# Designing a minibinder for the cyanoglobin HbN

The target is the cyanoglobin (hemoglobin-like protein) HbN from Caenispirillum salinarum.

Target sequence: MDTLYARLGGPAAVARLVFDFYDRVLKHERLAAFFATTDMARLVDHQARFLGSVMGGPAAQSDGRLREVHAGLDIRPEDFDAMLGLLQEALQAHAVAPADVEHVMAEMRRRRPLIVRARETSPSR

Starting minibinder: QRPGEVSDEAWERLVREIREVLRKLIRLDPDAFELLELFLRMAENGRNAGPAQRAQYFPLLEVFYRFLMRELEEAERRRRQ

A model of the two together, with the target as the first chain:
Amino acid sequence: MDTLYARLGGPAAVARLVFDFYDRVLKHERLAAFFATTDMARLVDHQARFLGSVMGGPAAQSDGRLREVHAGLDIRPEDFDAMLGLLQEALQAHAVAPADVEHVMAEMRRRRPLIVRARETSPSR
Amino acid sequence: QRPGEVSDEAWERLVREIREVLRKLIRLDPDAFELLELFLRMAENGRNAGPAQRAQYFPLLEVFYRFLMRELEEAERRRRQ
Repeated sequence: MDTLYARLGGPAAVARLVFDFYDRVLKHERLAAFFATTDMARLVDHQARFLGSVMGGPAAQSDGRLREVHAGLDIRPEDFDAMLGLLQEALQAHAVAPADVEHVMAEMRRRRPLIVRARETSPSR
Repeated sequence: QRPGEVSDEAWERLVREIREVLRKLIRLDPDAFELLELFLRMAENGRNAGPAQRAQYFPLLEVFYRFLMRELEEAERRRRQ
């Protein structure tokens, strides 16, 4: 059985999608600010590994690591929703089938508590 | 990083370095050709953007450059085996 990761073409295809996503993020007025002072190398590397894992590839990250990487970014719920919209656009631009797009979006929403700024409930399952 | 402070010279130098790494990588791994198309789009978007957005594209391209360098090093290691 082939994963979405394998169907897209493995690591090179995931990298292309991740950088396409961030190209869209940087063109977005509100979201671009997250990258002005952030350790970009660390953030993008973790996001690429994370997205690959969501798509059925290797390189899963622990919940604690995901939370740690995003803690300093102060990502709010509305910022997360906007980023999901841009990810959906990138997936569609790469001709990802609608069912696969919905699968990725659902997996991203499930991990929302690890990405959006946590207040009191960290760590959370 | 200094938002709004990326010179044309610094930008073009980074773009030139990425192009050279991609050229070498594609010779060793033709699947990397898909990365060339993405690179050209990001470089054009950053070049056409205003100074503030260009300053934000610069770190993205730096990350992309480091990714390519790592891929090139691995491809070169495999060739020697």

Every structure and outcome here is computed, and none rests on a binding measurement.

## Binder helices 2 and 3

Q: The first variant changes F to I at position 64, in binder helix 3. How does it compare with the parent sequence, the best design so far?

A: It is predicted to impair binding greatly. Binder F64 rests against target F19, and with isoleucine the model cannot place the binder reliably. A shorter, branched side chain probably makes a poor stand-in for the broad ring, so the parent sequence stays.

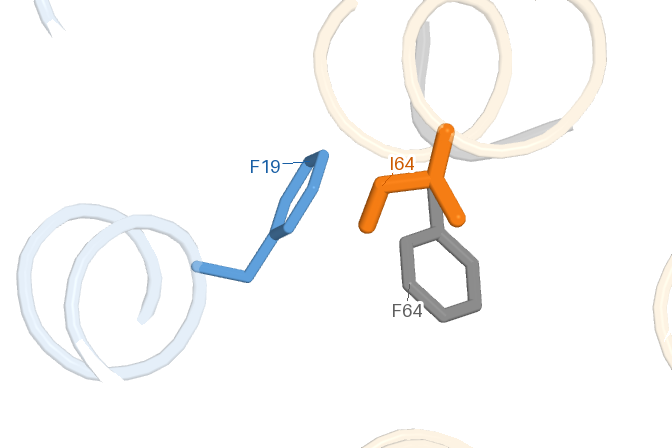
F to I at position 64 beside target F19, with the variant laid onto the earlier design's pose, the old side chain gray, the new one orange and target residues blue. In every panel, a dashed line is a polar contact in that particular model; the text counts only contacts that most of the models share.

Q: What happens with L to R at position 38, in helix 2, together with F to R at position 64?

A: The pair is predicted to impair binding severely and is dropped. Binder L38 lies against target R16, F19 and D20, and the variant has no dependable docked structure. Both substitutions put a charge beside the nonpolar ring of target F19, a likely cost, though their effects cannot be separated.

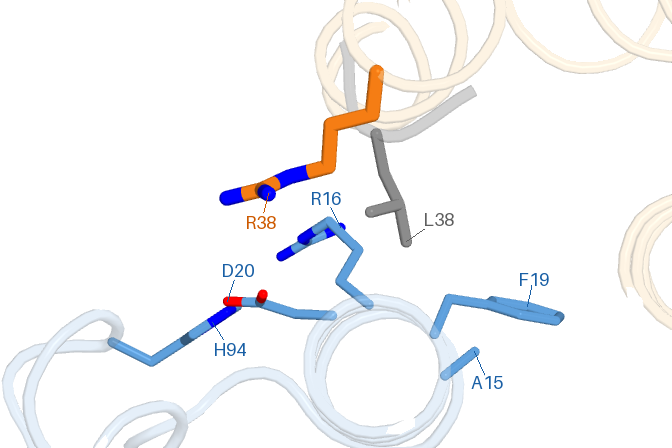
L to R at position 38, with target R16, F19 and D20.

## The side facing target D23 and L26

Q: How does the binder fare with D to S at position 31 and Q to I at position 56?

A: This variant is predicted to impair binding and is set aside. Neither residue at binder position 31 keeps in contact with the target. Binder Q56 touches target L26 and hydrogen-bonds to the backbone of A32, while isoleucine keeps only the L26 contact. The missing bond is a plausible cause, but the serine may contribute.

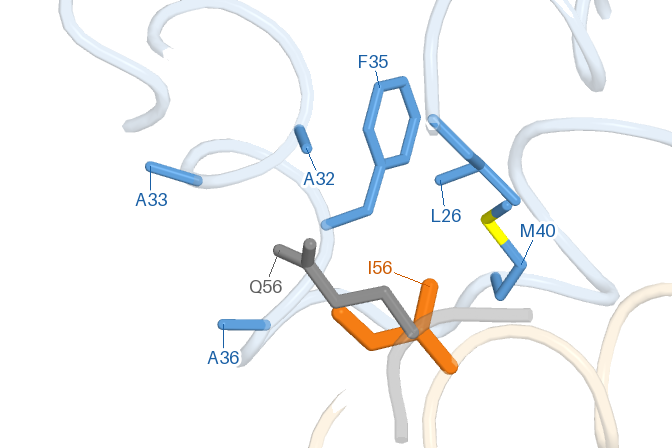
Q to I at position 56, with target L26, A32 and F35.

Q: What does Y to D at position 57, in helix 3, do?

A: It is predicted to impair binding sharply, so tyrosine stays. Binder Y57 lies against target D23 and L26 and hydrogen-bonds to both the side chain and backbone of D23. With aspartate, the complex becomes uncertain, perhaps because the new negative charge repels target D23.

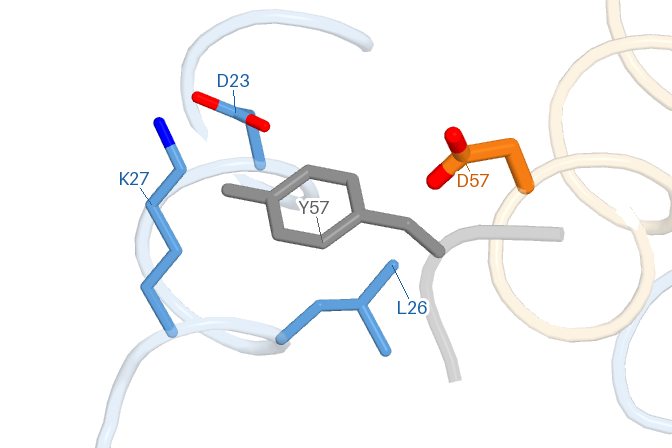
Y to D at position 57, with target D23, L26 and K27.

Q: Suppose we combine D to Y at position 31 with L to R at position 60?

A: Together they are predicted to impair binding heavily, and neither is kept. Binder L60 nestles among target F19, Y22 and L26, whereas D31 has no lasting target contact. No trustworthy arrangement emerges for the variant. A charge in that hydrophobic patch is the likelier culprit, although it is not tested alone.

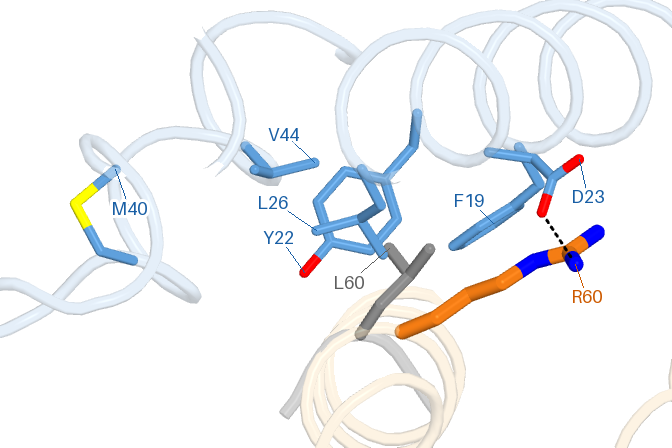
L to R at position 60, with target F19, Y22, L26 and M40.

## The binder's N terminus and helical face

Q: What follows from Q to M at position 1 plus F to L at position 64?

A: The combination is predicted to impair binding, leaving the parent sequence in place. Binder position 1 stays clear of the target either way. Binder L64 still reaches target F19, but binder E34 no longer lies against target R16. Leucine may fill the space less well than the ring, though the methionine could also play a part.

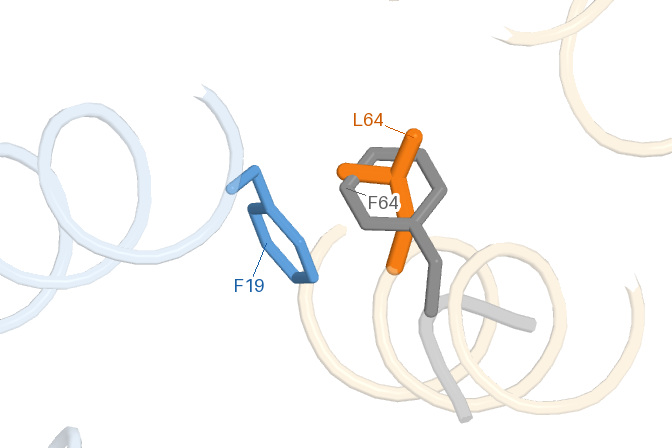
F to L at position 64, with target F19.

Q: What is the effect of Y to A at position 57?

A: Predicted binding is about unchanged, and the parent sequence keeps its tyrosine. Alanine gives up the hydrogen bonds to target D23 and only grazes L26, while binder M42 loses touch with target F19. The contacts do not explain why this costs so little. The result suggests that the earlier aspartate suffers from what it adds, more than from the missing ring.

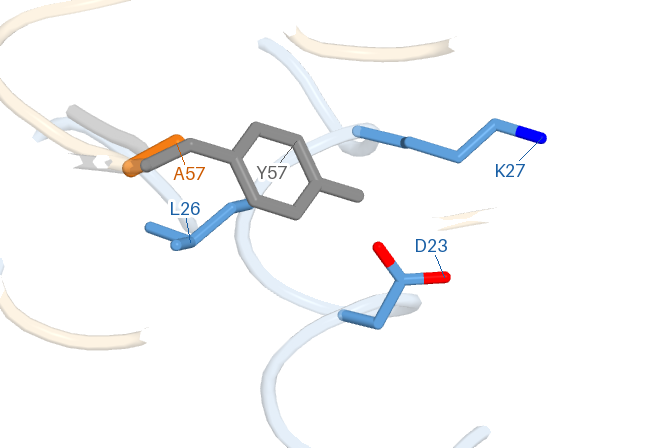
Y to A at position 57, with target D23, L26 and K27.

Q: How about L to H at position 38, with nothing else changed?

A: Histidine is predicted to impair binding greatly and is discarded. Leucine offers a nonpolar surface to target R16, F19 and D20, and without it the binder finds no convincing position. A polar ring probably suits this spot poorly, which would also fit the result for the arginine pair.

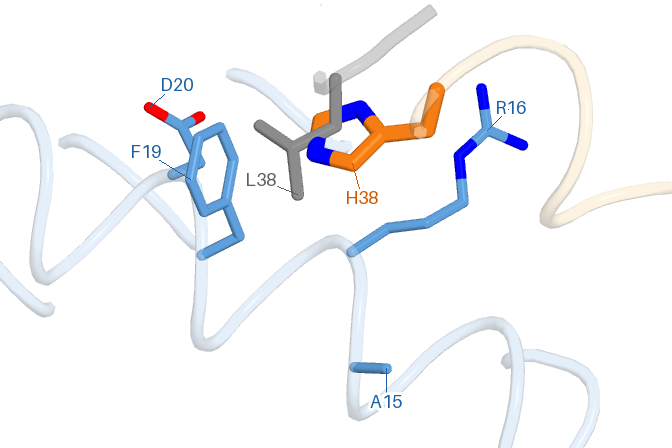
L to H at position 38, with target R16, F19 and D20.

Q: What comes of E to P at position 34, near the start of helix 2?

A: Proline is predicted to improve binding, and this variant becomes the parent sequence. Binder E34 forms a salt bridge with target R16. Proline gives that up but still touches R16, and binder L60 gains a contact with target M40. Proline is often tolerated early in a helix, and here it may steady the backbone or settle the binder more closely.

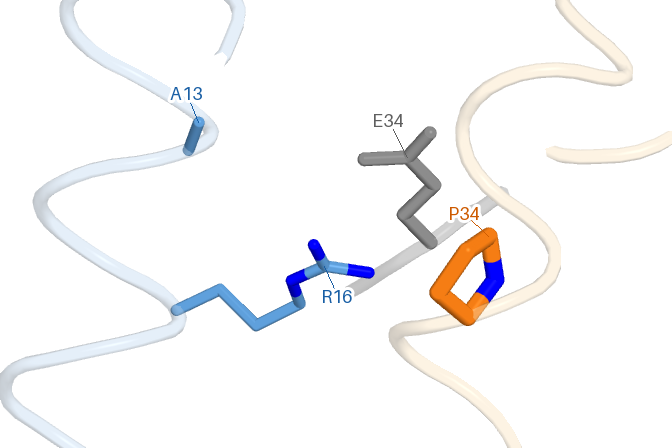
E to P at position 34, with target A13 and R16.

## Around target F19, M40 and R16

Q: With P34 in place, what does F to L at position 64 do by itself?

A: The substitution is predicted to impair binding and is not adopted. Leucine touches target F19 just as phenylalanine does, so the contacts alone do not show why. With position 1 untouched this time, the loss belongs to position 64, where ring size and shape seem to matter beyond hydrophobicity.

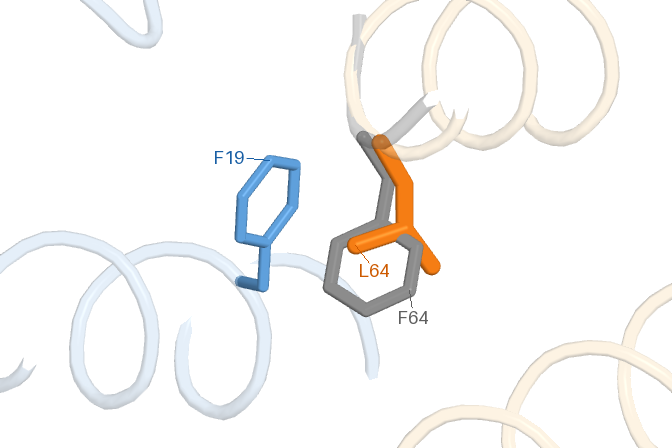
F to L at position 64 in the P34 design, with target F19.

Q: What if V to N at position 63 accompanies F to I at position 64?

A: This pairing is predicted to impair binding strongly, and the parent sequence stands. Binder V63 fits against target F19, M40, A41 and V44, but the variant cannot be docked with certainty. A polar amide seems ill suited to those nonpolar neighbors. However, isoleucine at 64 is already very costly alone, so the asparagine's share is unknown.

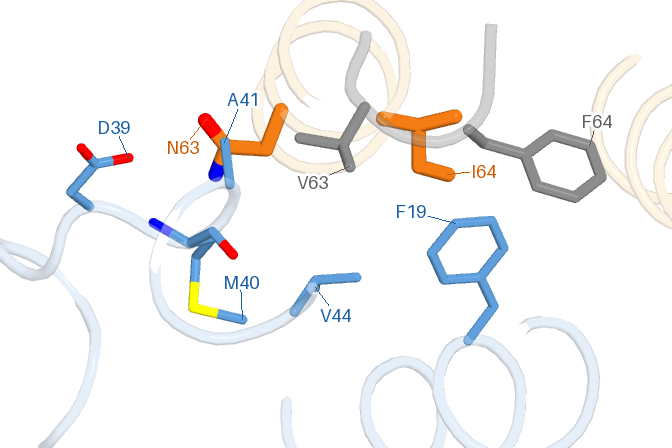
V to N at position 63 and F to I at position 64, with target F19, M40, A41 and V44.

Q: How does a variant with L to D at position 35 and Q to V at position 53 perform?

A: It is predicted to impair binding by a wide margin and is dropped. In the parent sequence, binder L35 leans on target R16 and binder Q53 hydrogen-bonds to the backbone of target L26. The variant's placement is unresolved. Aspartate offers less nonpolar surface and valine's side chain cannot hydrogen-bond, so either could be responsible.

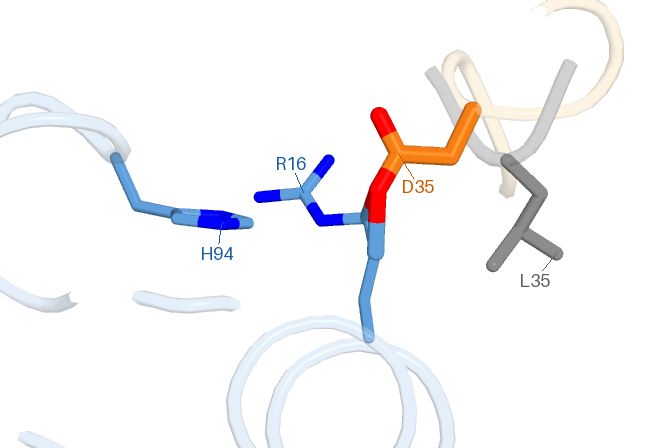
L to D at position 35, with target R16 and H94.

Q: And L to K at position 35, combined with V to P at position 63?

A: These too are predicted to impair binding severely, so neither carries forward. The model yields no reliable complex. Lysine would bring a like charge toward target R16, and proline, which lacks a backbone NH, could distort helix 3 where binder V63 meets the target's hydrophobic patch. The variant does not tell these explanations apart.

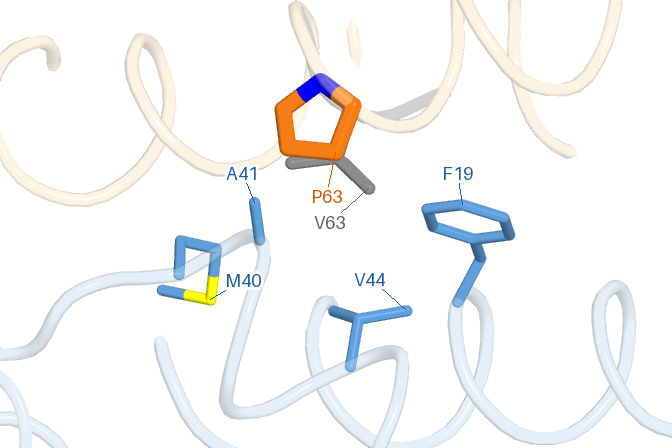
V to P at position 63, laid onto the earlier design's pose, with target F19, M40, A41 and V44.

## Helix 3 and the loop before it

Q: What does G to T at position 50, in the loop before helix 3, bring?

A: The substitution is predicted to improve binding and joins P34 in the parent sequence. Neither glycine nor threonine holds a target contact, and binder P59 loses its close fit against target M40, so contacts do not account for the gain. Threonine might make the loop less flexible.

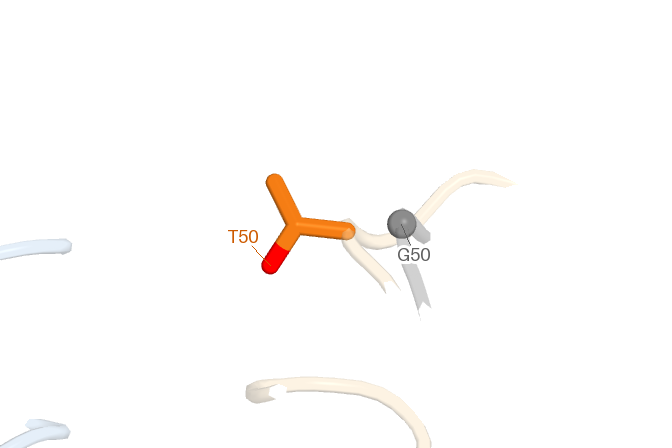
G to T at position 50, with no target residue near enough to draw.

Q: How does L to H at position 60 turn out?

A: Histidine is predicted to impair binding greatly, and leucine remains. Binder L60 now sits among target F19, Y22, L26 and M40, and the variant has no well-defined bound structure. As with the earlier arginine, burying polar nitrogens in this patch is probably expensive.

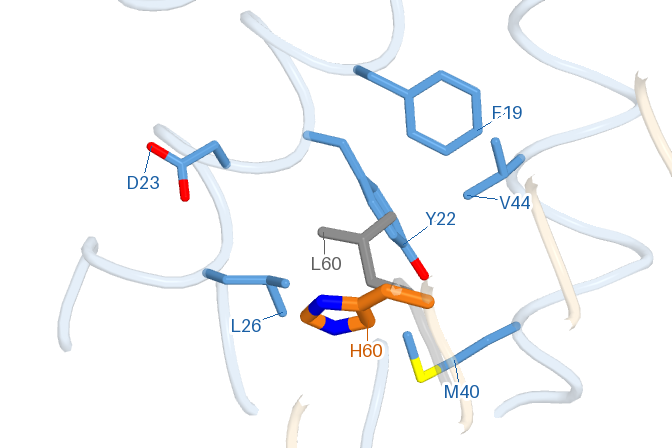
L to H at position 60, with target F19, Y22, L26 and M40.

Q: What results from Q to P at position 1 along with P to N at position 59?

A: The two are predicted to improve binding, and both enter the parent sequence. Binder position 1 still makes no lasting target contact. Binder P59 only brushes target M40, whereas N59 rests against it. That closer fit, or a more regular helix without proline, could explain the gain, but neither substitution is tested separately.

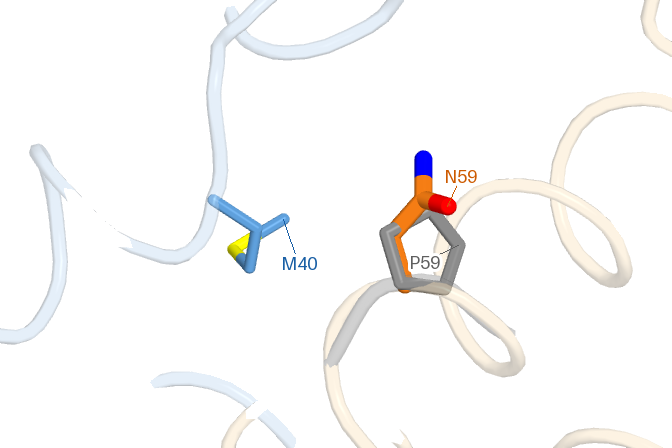
P to N at position 59, with target M40.

Q: What happens with Y to R at position 57?

A: Arginine is predicted to impair binding, so tyrosine is retained. Binder R57 forms a salt bridge with target D23, keeps the bond to its backbone and still touches L26. Binder R41 gains a hydrogen bond to the backbone of target D20, but binder Q53 loses its bond to the backbone of L26. Given the alanine and aspartate results, this position seems to prefer an uncharged residue.

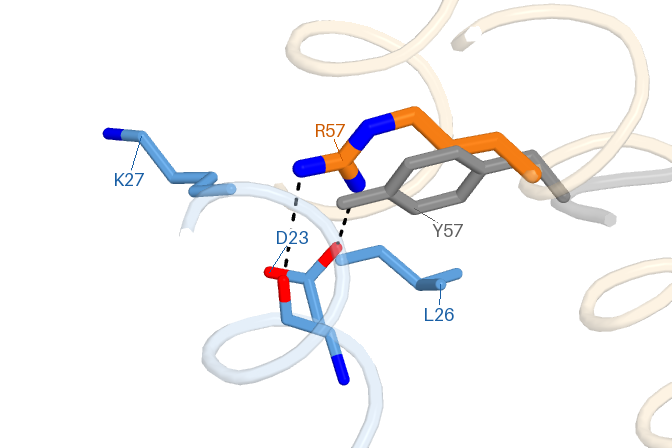
Y to R at position 57, with target D23, L26 and K27.

Q: In the parent sequence carrying P1, P34, T50 and N59, what does F to L at position 64 do?

A: Here it is predicted to impair binding greatly, and phenylalanine stays. Binder L64 still touches target F19, but neighboring binder V63 loses contact with target M40. The smaller side chain may let helix 3 shift, consistent with leucine falling short in every background tried.

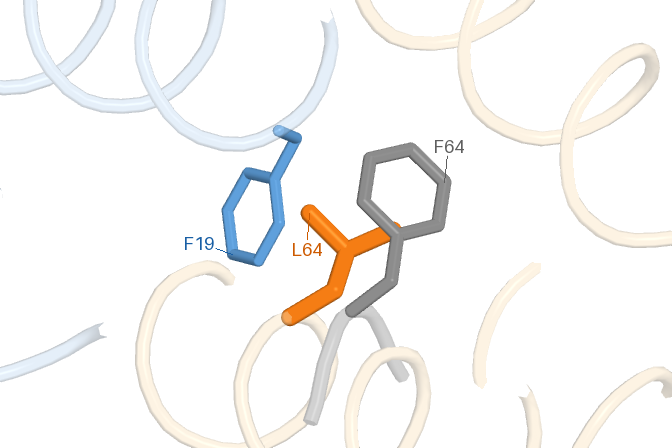
F to L at position 64 in the design carrying P1, P34, T50 and N59, with target F19.

## The whole interface

The best design carries Q to P at position 1, E to P at 34, G to T at 50 and P to N at 59. Together they are predicted to improve binding greatly over the start, and the interface is modelled with confidence.

Final sequence: PRPGEVSDEAWERLVREIREVLRKLIRLDPDAFPLLELFLRMAENGRNATPAQRAQYFNLLEVFYRFLMRELEEAERRRRQ

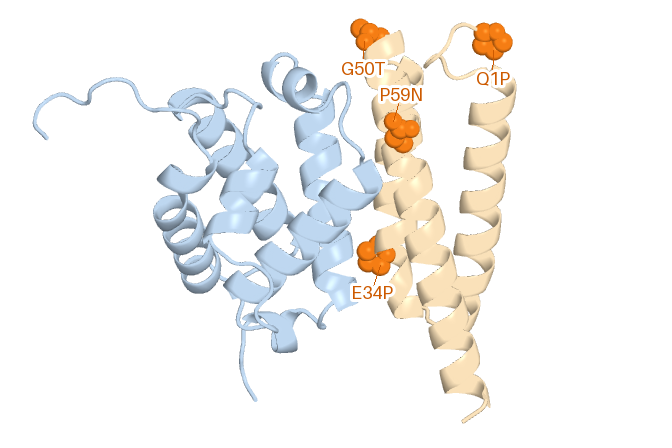
The final complex, with the target pale blue, the binder pale orange and side chains that differ from the start as orange spheres.

The predictions favor a nonpolar binder surface over target F19 and its neighbors Y22, L26, M40 and V44. That means leucine at binder positions 38 and 60 and phenylalanine at 64, where even leucine and isoleucine fall short. Binder V63, F67 and L35 extend this surface, though none is tested alone.

Around it, the modelled complex has salt bridges from binder R41 to target D20 and D23, hydrogen bonds from binder N45 and Y57 to target D23, and hydrogen bonds from binder Q53 and Q56 to the target backbone. Position 57 accepts tyrosine or alanine. The predictions also favor proline at 34, threonine at 50, and asparagine at 59 paired with proline at 1.

They disfavor polar or charged side chains in the hydrophobic center, a smaller residue at 64 and either charge at 57. A salt bridge is no guarantee of better predicted binding: the design gains when one is removed at position 34 and loses when one is added at 57.